Scientist: The target is an addiction module antidote protein from an unclassified Achromobacter: MFGQSPDEYMSERYRSQPSQALAAINTHIASGDLASALEILRQLAMARGGMQIVAERAKLNSTQIYRMLSRKGNPTLSGLTAILQALDLGISIHALPAATPDAATRQPEDPPIT

The starting design is a 68-residue minibinder: SPPRYEIEIVDERRAEGRPVQSMEEVRAVERAVAAELRRRGKLKPKDESGLMDVSVQLIIKFFRELAQ

This is the structural model for those sequences.
């Protein structure tokens, strides 16, 4: 009852508050700290059935998923996506608000110049 | 100035208006980034081990450099 390990404590917290985990992960990614993002994702995987179950869903062996989700991990985007899909998560790639005033809807009006 | 791209991890059930990439689209992004880096001379055309370094970190760096 008492004396949870740090991983068990963080895993329990992320099970009850998954939106906090995603917000933390995305803040780390935006700041360039992939190592911290991967660590939180590992803790979320532990909360969602354990690393072995997540690895099976992602078609990875246990050695691969532990290495990929370590602070020194360097997964491919497709490898990370497989793990995320096993967690019912996904990758979103989107443009930030454009700084240019020529929105895409204005492009076809250039006449030929000669 | 230049457009910037961002990678987010989203809940597929609550993505609400944000595009969620399929695995096929993710692999297409990997191929497109590798091809562009190779064209710029930043990714050598060698055996498959060199091409397997198209990691999340490399893609994030590529997106930031396009925004320069």
């Amino acid at each position: 009852m008492f004396g949870q390990s740090p991983d068990e404590y963080m895993s329990e917290r992320y099970r009850s508050q998954p939106s906090q985990a995603l917000a933390a992960i995305n803040t780390h990614i935006a700041s360039g700290d992939l190592a911290s993002a991967l660590e939180i994702l590992r803790q979320l995987a532990m909360a969602r059935g354990g690393m072995q179950i997540v690895a099976e869903r992602a078609k990875l062996n246990s050695t691969q998923i532990y290495r990929m989700l370590s602070r020194k991990g360097n997964p491919t985007l497709s490898g990370l996506t497989a793990i995320l899909q096993a967690l019912d998560l996904g990758i979103s790639i989107h443009a930030l608000p454009a700084a240019t005033p020529d929105a895409a809807t204005r492009q076809p009006e250039d006449p030929p110049i000669t | 100035s230049p457009p910037r791209y961002e990678i987010e991890i989203v809940d597929e059930r609550r993505a609400e208006g944000r595009p969620v990439q399929s695995m096929e689209e993710v692999r297409a992004v990997e191929r497109a980034v590798a091809a562009e880096l190779r064209r710029r001379g930043k990714l050598k055309p060698k055996d498959e081990s060199g091409l397997m370094d198209v990691s999340v970190q490399l893609i994030i760096k590529f997106f930031r450099e396009l925004a320069q």

Where do they meet?

Colleague: The binder's strand pairs with the target's strand around G90 to H94, while its helices lie against target L77, S78, T81 and I93. All structures and outcomes here are computed, not measured.

Scientist: Will the target be bound less tightly after M52->N in the binder?

Colleague: No, about equally tightly, by prediction. This loop methionine only grazes target T76, and asparagine finds no lasting partner, so little seems at stake.

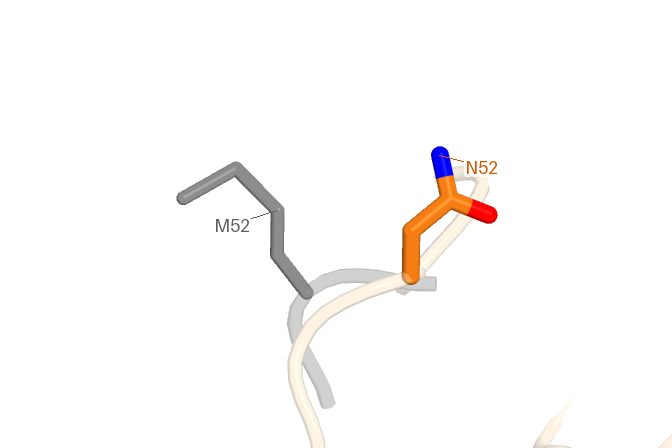
M52->N, with no target residue near enough to draw; close-ups show old side chains gray, new ones orange and target residues blue. Here and below, any dashes link polar atoms that lie close in one sampled model; the discussion ignores those that don't recur across predictions.

Scientist: Would R64->K hurt how this binder sticks?

Colleague: No real effect is predicted. The arginine, in the second helix, hydrogen-bonds to target A30's backbone, whereas lysine just brushes that area. The bond appears dispensable.

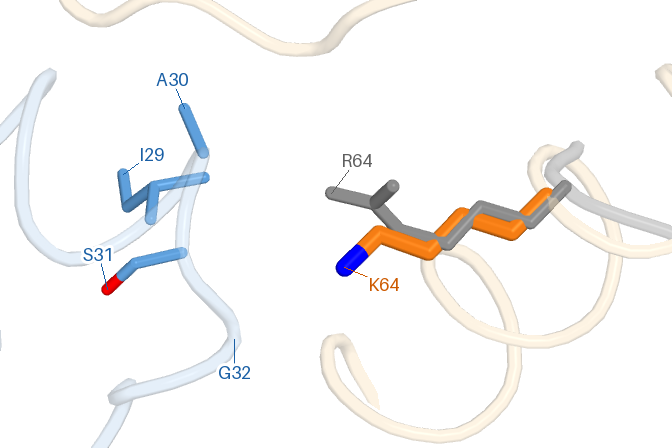
R64->K beside target I29, A30, S31 and G32.

Scientist: Does it bind better with G50->F?

Colleague: No, about the same in the model. Neither residue settles against the target from this loop, so the added ring apparently goes unused.

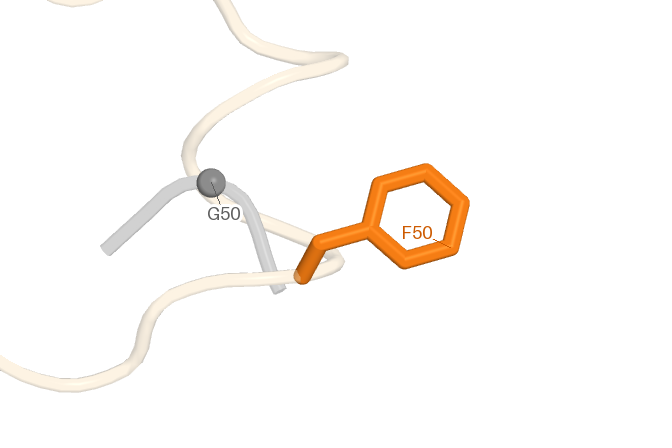
G50->F, old binder overlaid, with no target residue in drawing range.

Scientist: Is E8->A deleterious?

Colleague: No, it is predicted to be neutral. Alanine gives up contact with target N26 and H94 but keeps the backbone bond to S92, which probably matters more at this strand position.

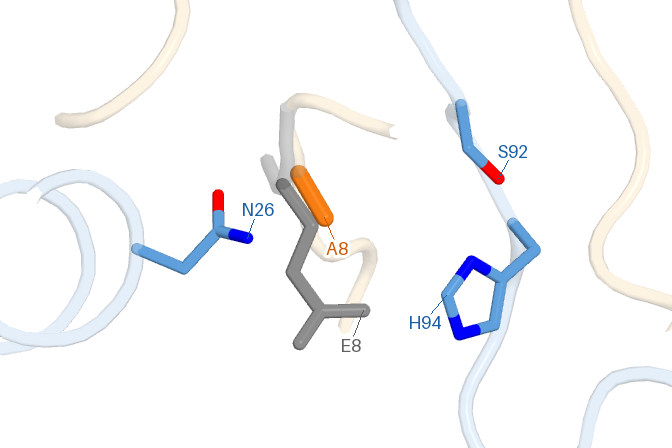
E8->A with target N26, S92 and H94.

Scientist: Which direction does binding move with V29->I/M52->Q/F63->R?

Colleague: Downward, the prediction says. In the first helix, I29 adds target L77 to its contact with I93, while Q52 engages nothing. R63, in the second helix, loses the ring's contact with target I93. Putting a charge by that nonpolar patch may be the cost, though the edits aren't separated.

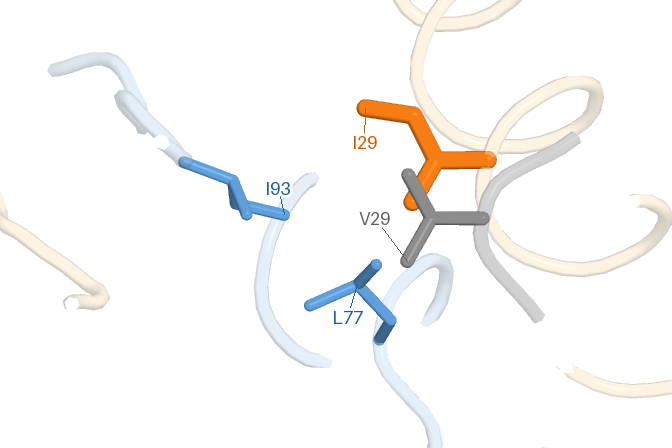
V29->I with target L77 and I93.

Scientist: Does V10->I/Q21->F/M52->N retain less affinity than the best design so far?

Colleague: No, it is predicted to hold more, and all three edits carry forward. Binder I10 keeps valine's backbone bond to target G90 and contact with S92. In the loop, F21 keeps the backbone bond to target I91 and covers S92 as well as I91 and I93. N52 skims target N74. A ring suits those isoleucines, and M52->N alone was neutral, but the credit can't be assigned.

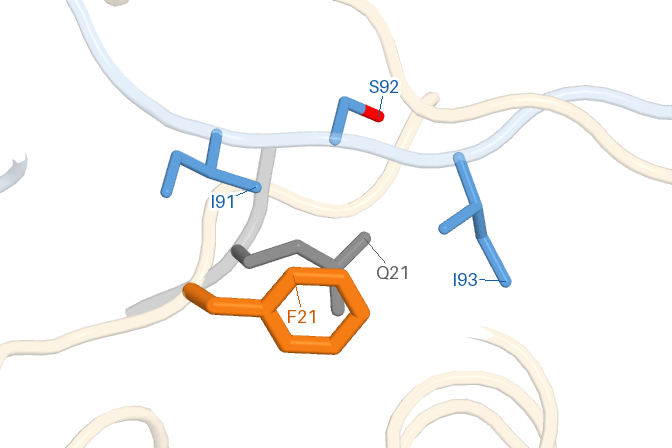
Q21->F against target I91, S92 and I93.

Scientist: Will the target be held less tightly after I10->V/K46->G/N52->M?

Colleague: Yes, less tightly, as modelled. V10 keeps the same contacts, but loop positions 46 and 52 lose their faint touch on target N74. The binder shifts, and its F21 leaves target I91's side chain. Having that ring evidently doesn't secure the gain in this combination.

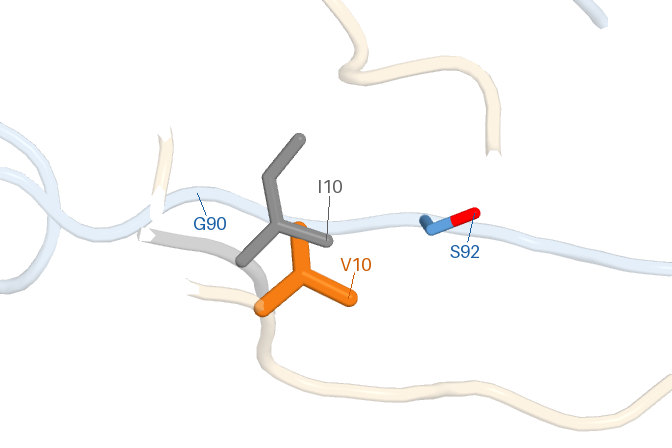
I10->V with target G90 and S92.

Scientist: Would I9->N/I10->V/L51->E hurt this candidate?

Colleague: Yes, it's predicted to hurt badly. Binder I9 nestles among target I25, I29, L84 and L89, and loop residue L51 rests against target L77 and L80. Their polar replacements largely abandon these hydrophobic surfaces, a likely cause. The strand pairing also slips, so V10 bonds to target D88 instead of G90.

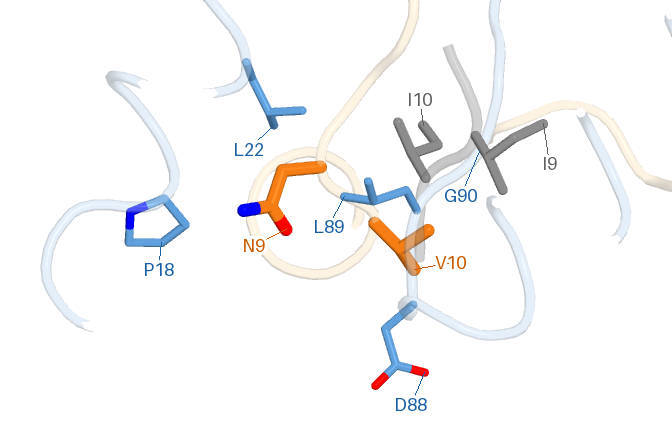
I9->N/I10->V, old binder overlaid, with target P18, L22, D88, L89 and G90.

Scientist: Does it bind better with A32->G?

Colleague: Yes, better by prediction, making this the best design so far. Neither residue at this first-helix position contacts the target steadily. Elsewhere, binder M23 reaches target Q85 and L51 bonds to target N74, while contacts around target L77 rearrange. Glycine usually destabilizes helices, and these contacts don't clearly explain the gain.

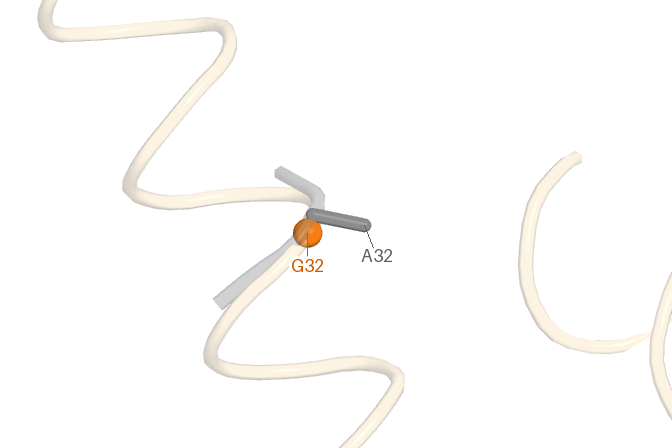
A32->G, with no target residue close enough to show.

Scientist: Is P19->Q deleterious?

Colleague: Yes, the model finds it deleterious. The backbone bond to target S92 survives, but binder F21 loses side-chain contact with target I91, and M23 with target Q85. Proline's rigidity may hold this loop in place.

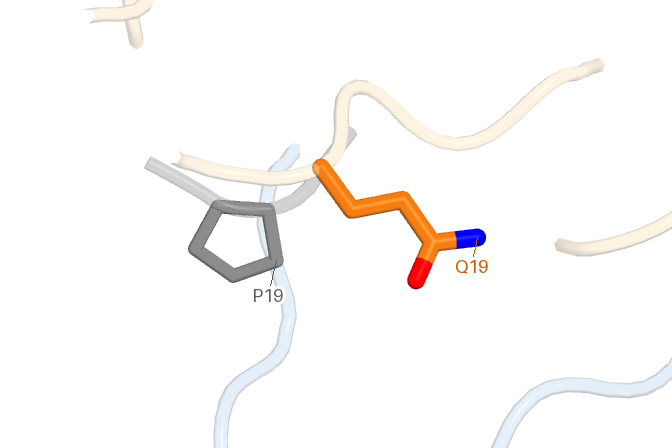
P19->Q, old binder overlaid, with no target residue near enough to draw.

Scientist: Which way does binding move with R14->D/R18->K/R27->Y?

Colleague: Predicted binding goes down. In the loop, position 14 stays clear of the target and 18 still grazes target S92. Helix residue Y27 leans more firmly on target S78, yet the binder shifts and its E12 loses the backbone bond to target D88. No single edit can be blamed.

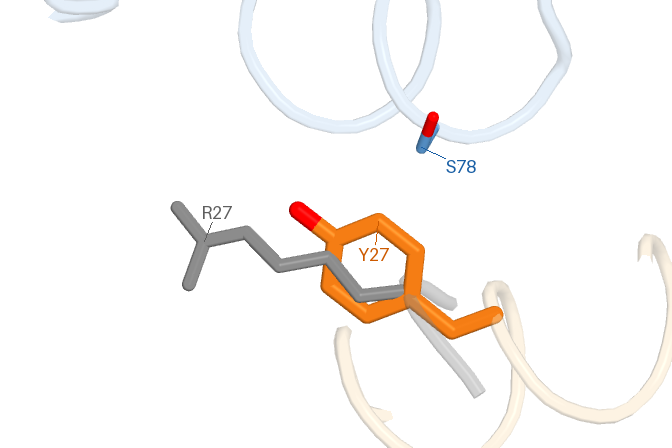
R27->Y beside target S78.

Scientist: Does R14->E/M23->Q/S49->H retain less affinity?

Colleague: No, the expected affinity is about the same. Loop positions 14 and 49 remain marginal. In the first helix, M23 lies across target S78, T81, A82 and Q85; glutamine keeps T81 and hydrogen-bonds to S78's backbone. That exchange may suit this partly polar surface. The edits aren't kept.

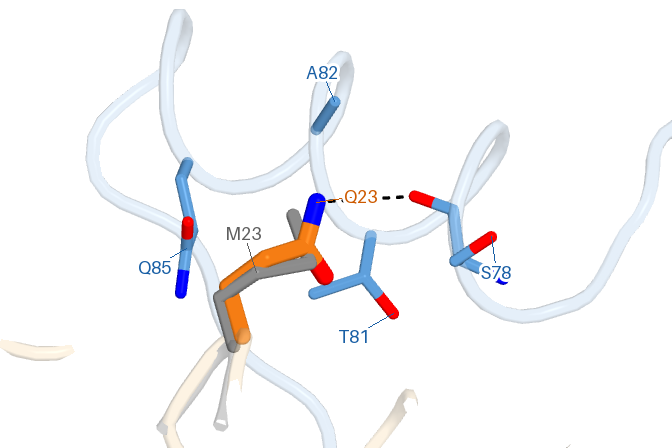
M23->Q with target S78, T81, A82 and Q85.

Scientist: Will the target be bound less tightly after R18->Y/G50->T/F63->M?

Colleague: Yes, far less tightly, in the prediction. Y18 gains target H94, but T50 loses glycine's light contact with target N74 to T76. Where binder F63 spans target L77, I91 and I93, methionine only skims I93. Losing the broad ring plausibly contributes, though it isn't isolated.

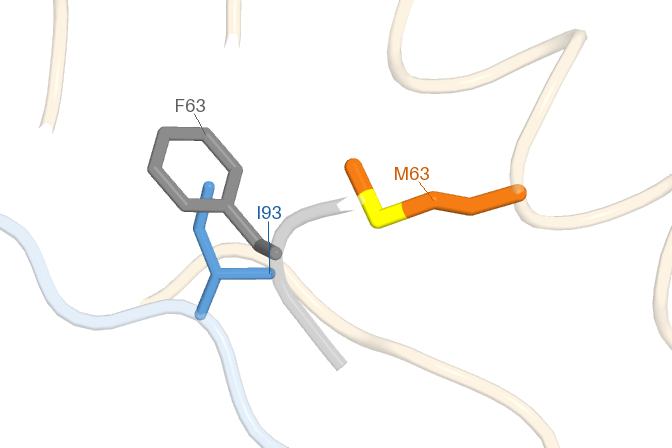
F63->M, old binder overlaid, with target I93.

Scientist: Would S22->F/M23->F/F63->V hurt?

Colleague: Yes, severe harm is predicted. None of the new residues holds the target, so the contacts of binder M23 and F63 vanish. The binder shifts, and its F21 loses the backbone bond to target I91. Rings may be too bulky at 22 and 23, or valine too short at 63.

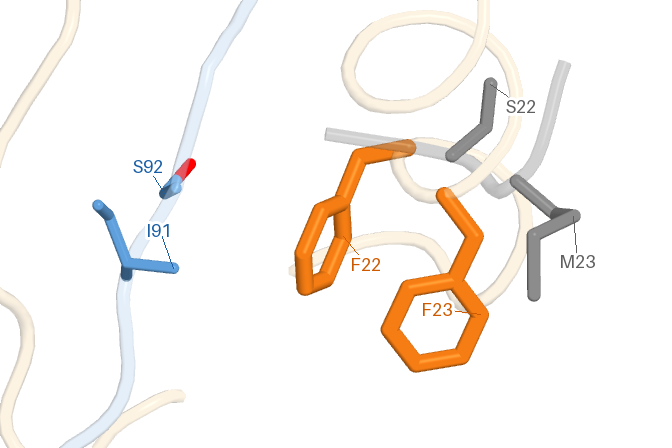
M23->F/S22->F, old binder overlaid, with target I91 and S92.

Scientist: Does it bind better with E30->R?

Colleague: No, much worse, as computed. From the first helix, E30 hydrogen-bonds to the backbone of target L77 and S78 and to S78's side chain. Those residues sit at the start of a helix, where free backbone NH groups welcome a carboxylate. Arginine makes none of these bonds and the binder moves, suggesting a lost anchor.

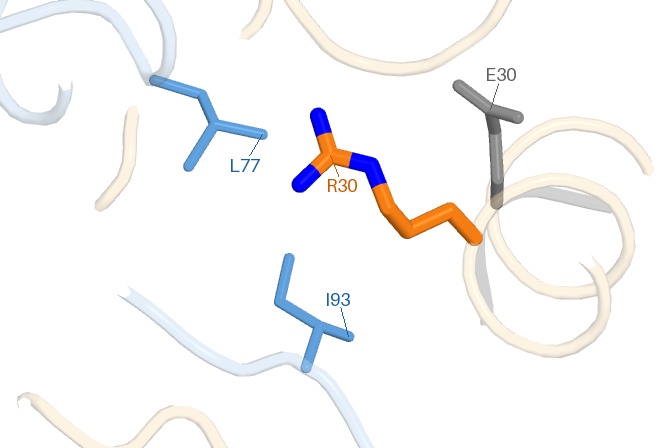
E30->R with target L77 and I93.

Scientist: Is E16->R deleterious?

Colleague: No, it is neutral in the model. Neither side chain at this loop position has a steady target partner, presumably why the charge reversal is tolerated.

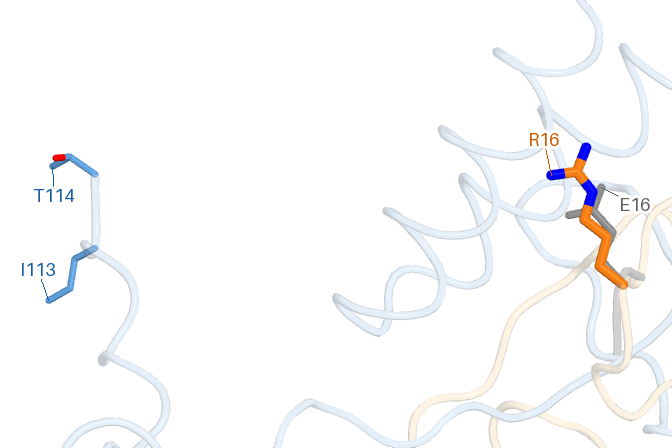
E16->R with target I113 and T114.

Scientist: Which direction does binding move with F21->Y/E30->R/L51->R?

Colleague: Sharply downward, by prediction. Y21 adds a hydrogen bond to target I93's backbone but loses side-chain contact with I91. R30 again forfeits the glutamate's bonds, and R51 loses leucine's hold on target N74, P75, L77 and L80. E30->R was very costly alone, so the other edits are hard to judge.

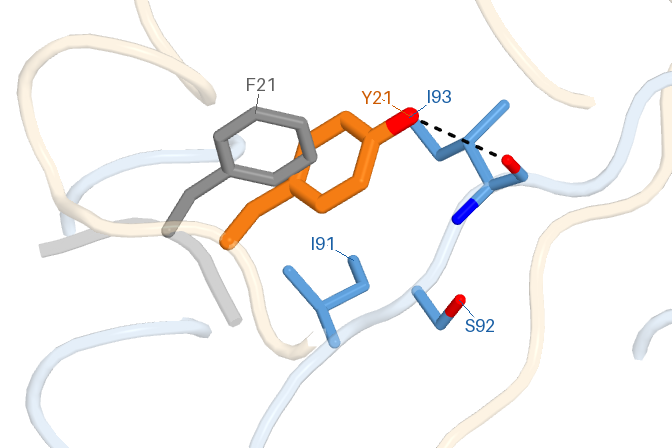
F21->Y with target I91, S92 and I93.

Scientist: Which design comes out best overall?

Colleague: The one carrying V10->I/Q21->F/A32->G/M52->N. It is predicted to bind far better than the start, with a confidently modelled interface.

Its sequence is: SPPRYEIEIIDERRAEGRPVFSMEEVRAVERGVAAELRRRGKLKPKDESGLNDVSVQLIIKFFRELAQ

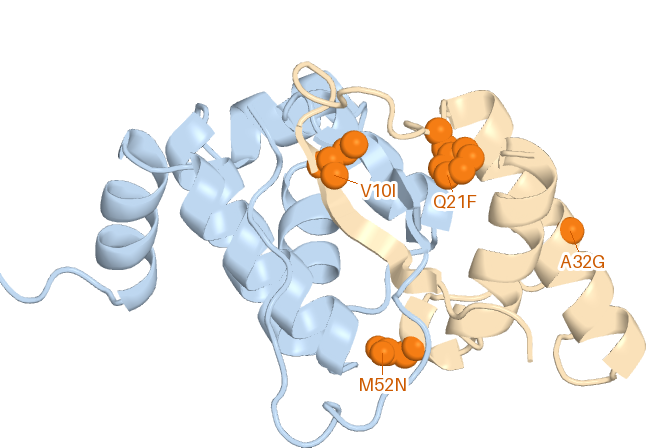
The final complex, target pale blue and binder pale orange, with side chains changed from the start as orange spheres.

Scientist: So what does this target want from a binder?

Colleague: The predictions favor a strand paired in register along target D88 to L96, with a loop bonding to I91 and S92. They favor glutamate at binder position 30 to cap the target helix at L77 and S78, and proline at 19; single edits support both.

Combined edits suggest aliphatic side chains at binder 9 and 51 for the target's hydrophobic patches, and phenylalanine at 21 and 63 over target I91 and I93. Methionine or glutamine seems acceptable at 23. Isoleucine at 10 and asparagine at 52 belong to the favored combination, and glycine at 32 helps for unclear reasons.

The predictions argue against arginine at 30, polar residues at 9 and 51, replacing F63, and anything that displaces the paired strand. Binder positions 8, 16 and 64 look more forgiving.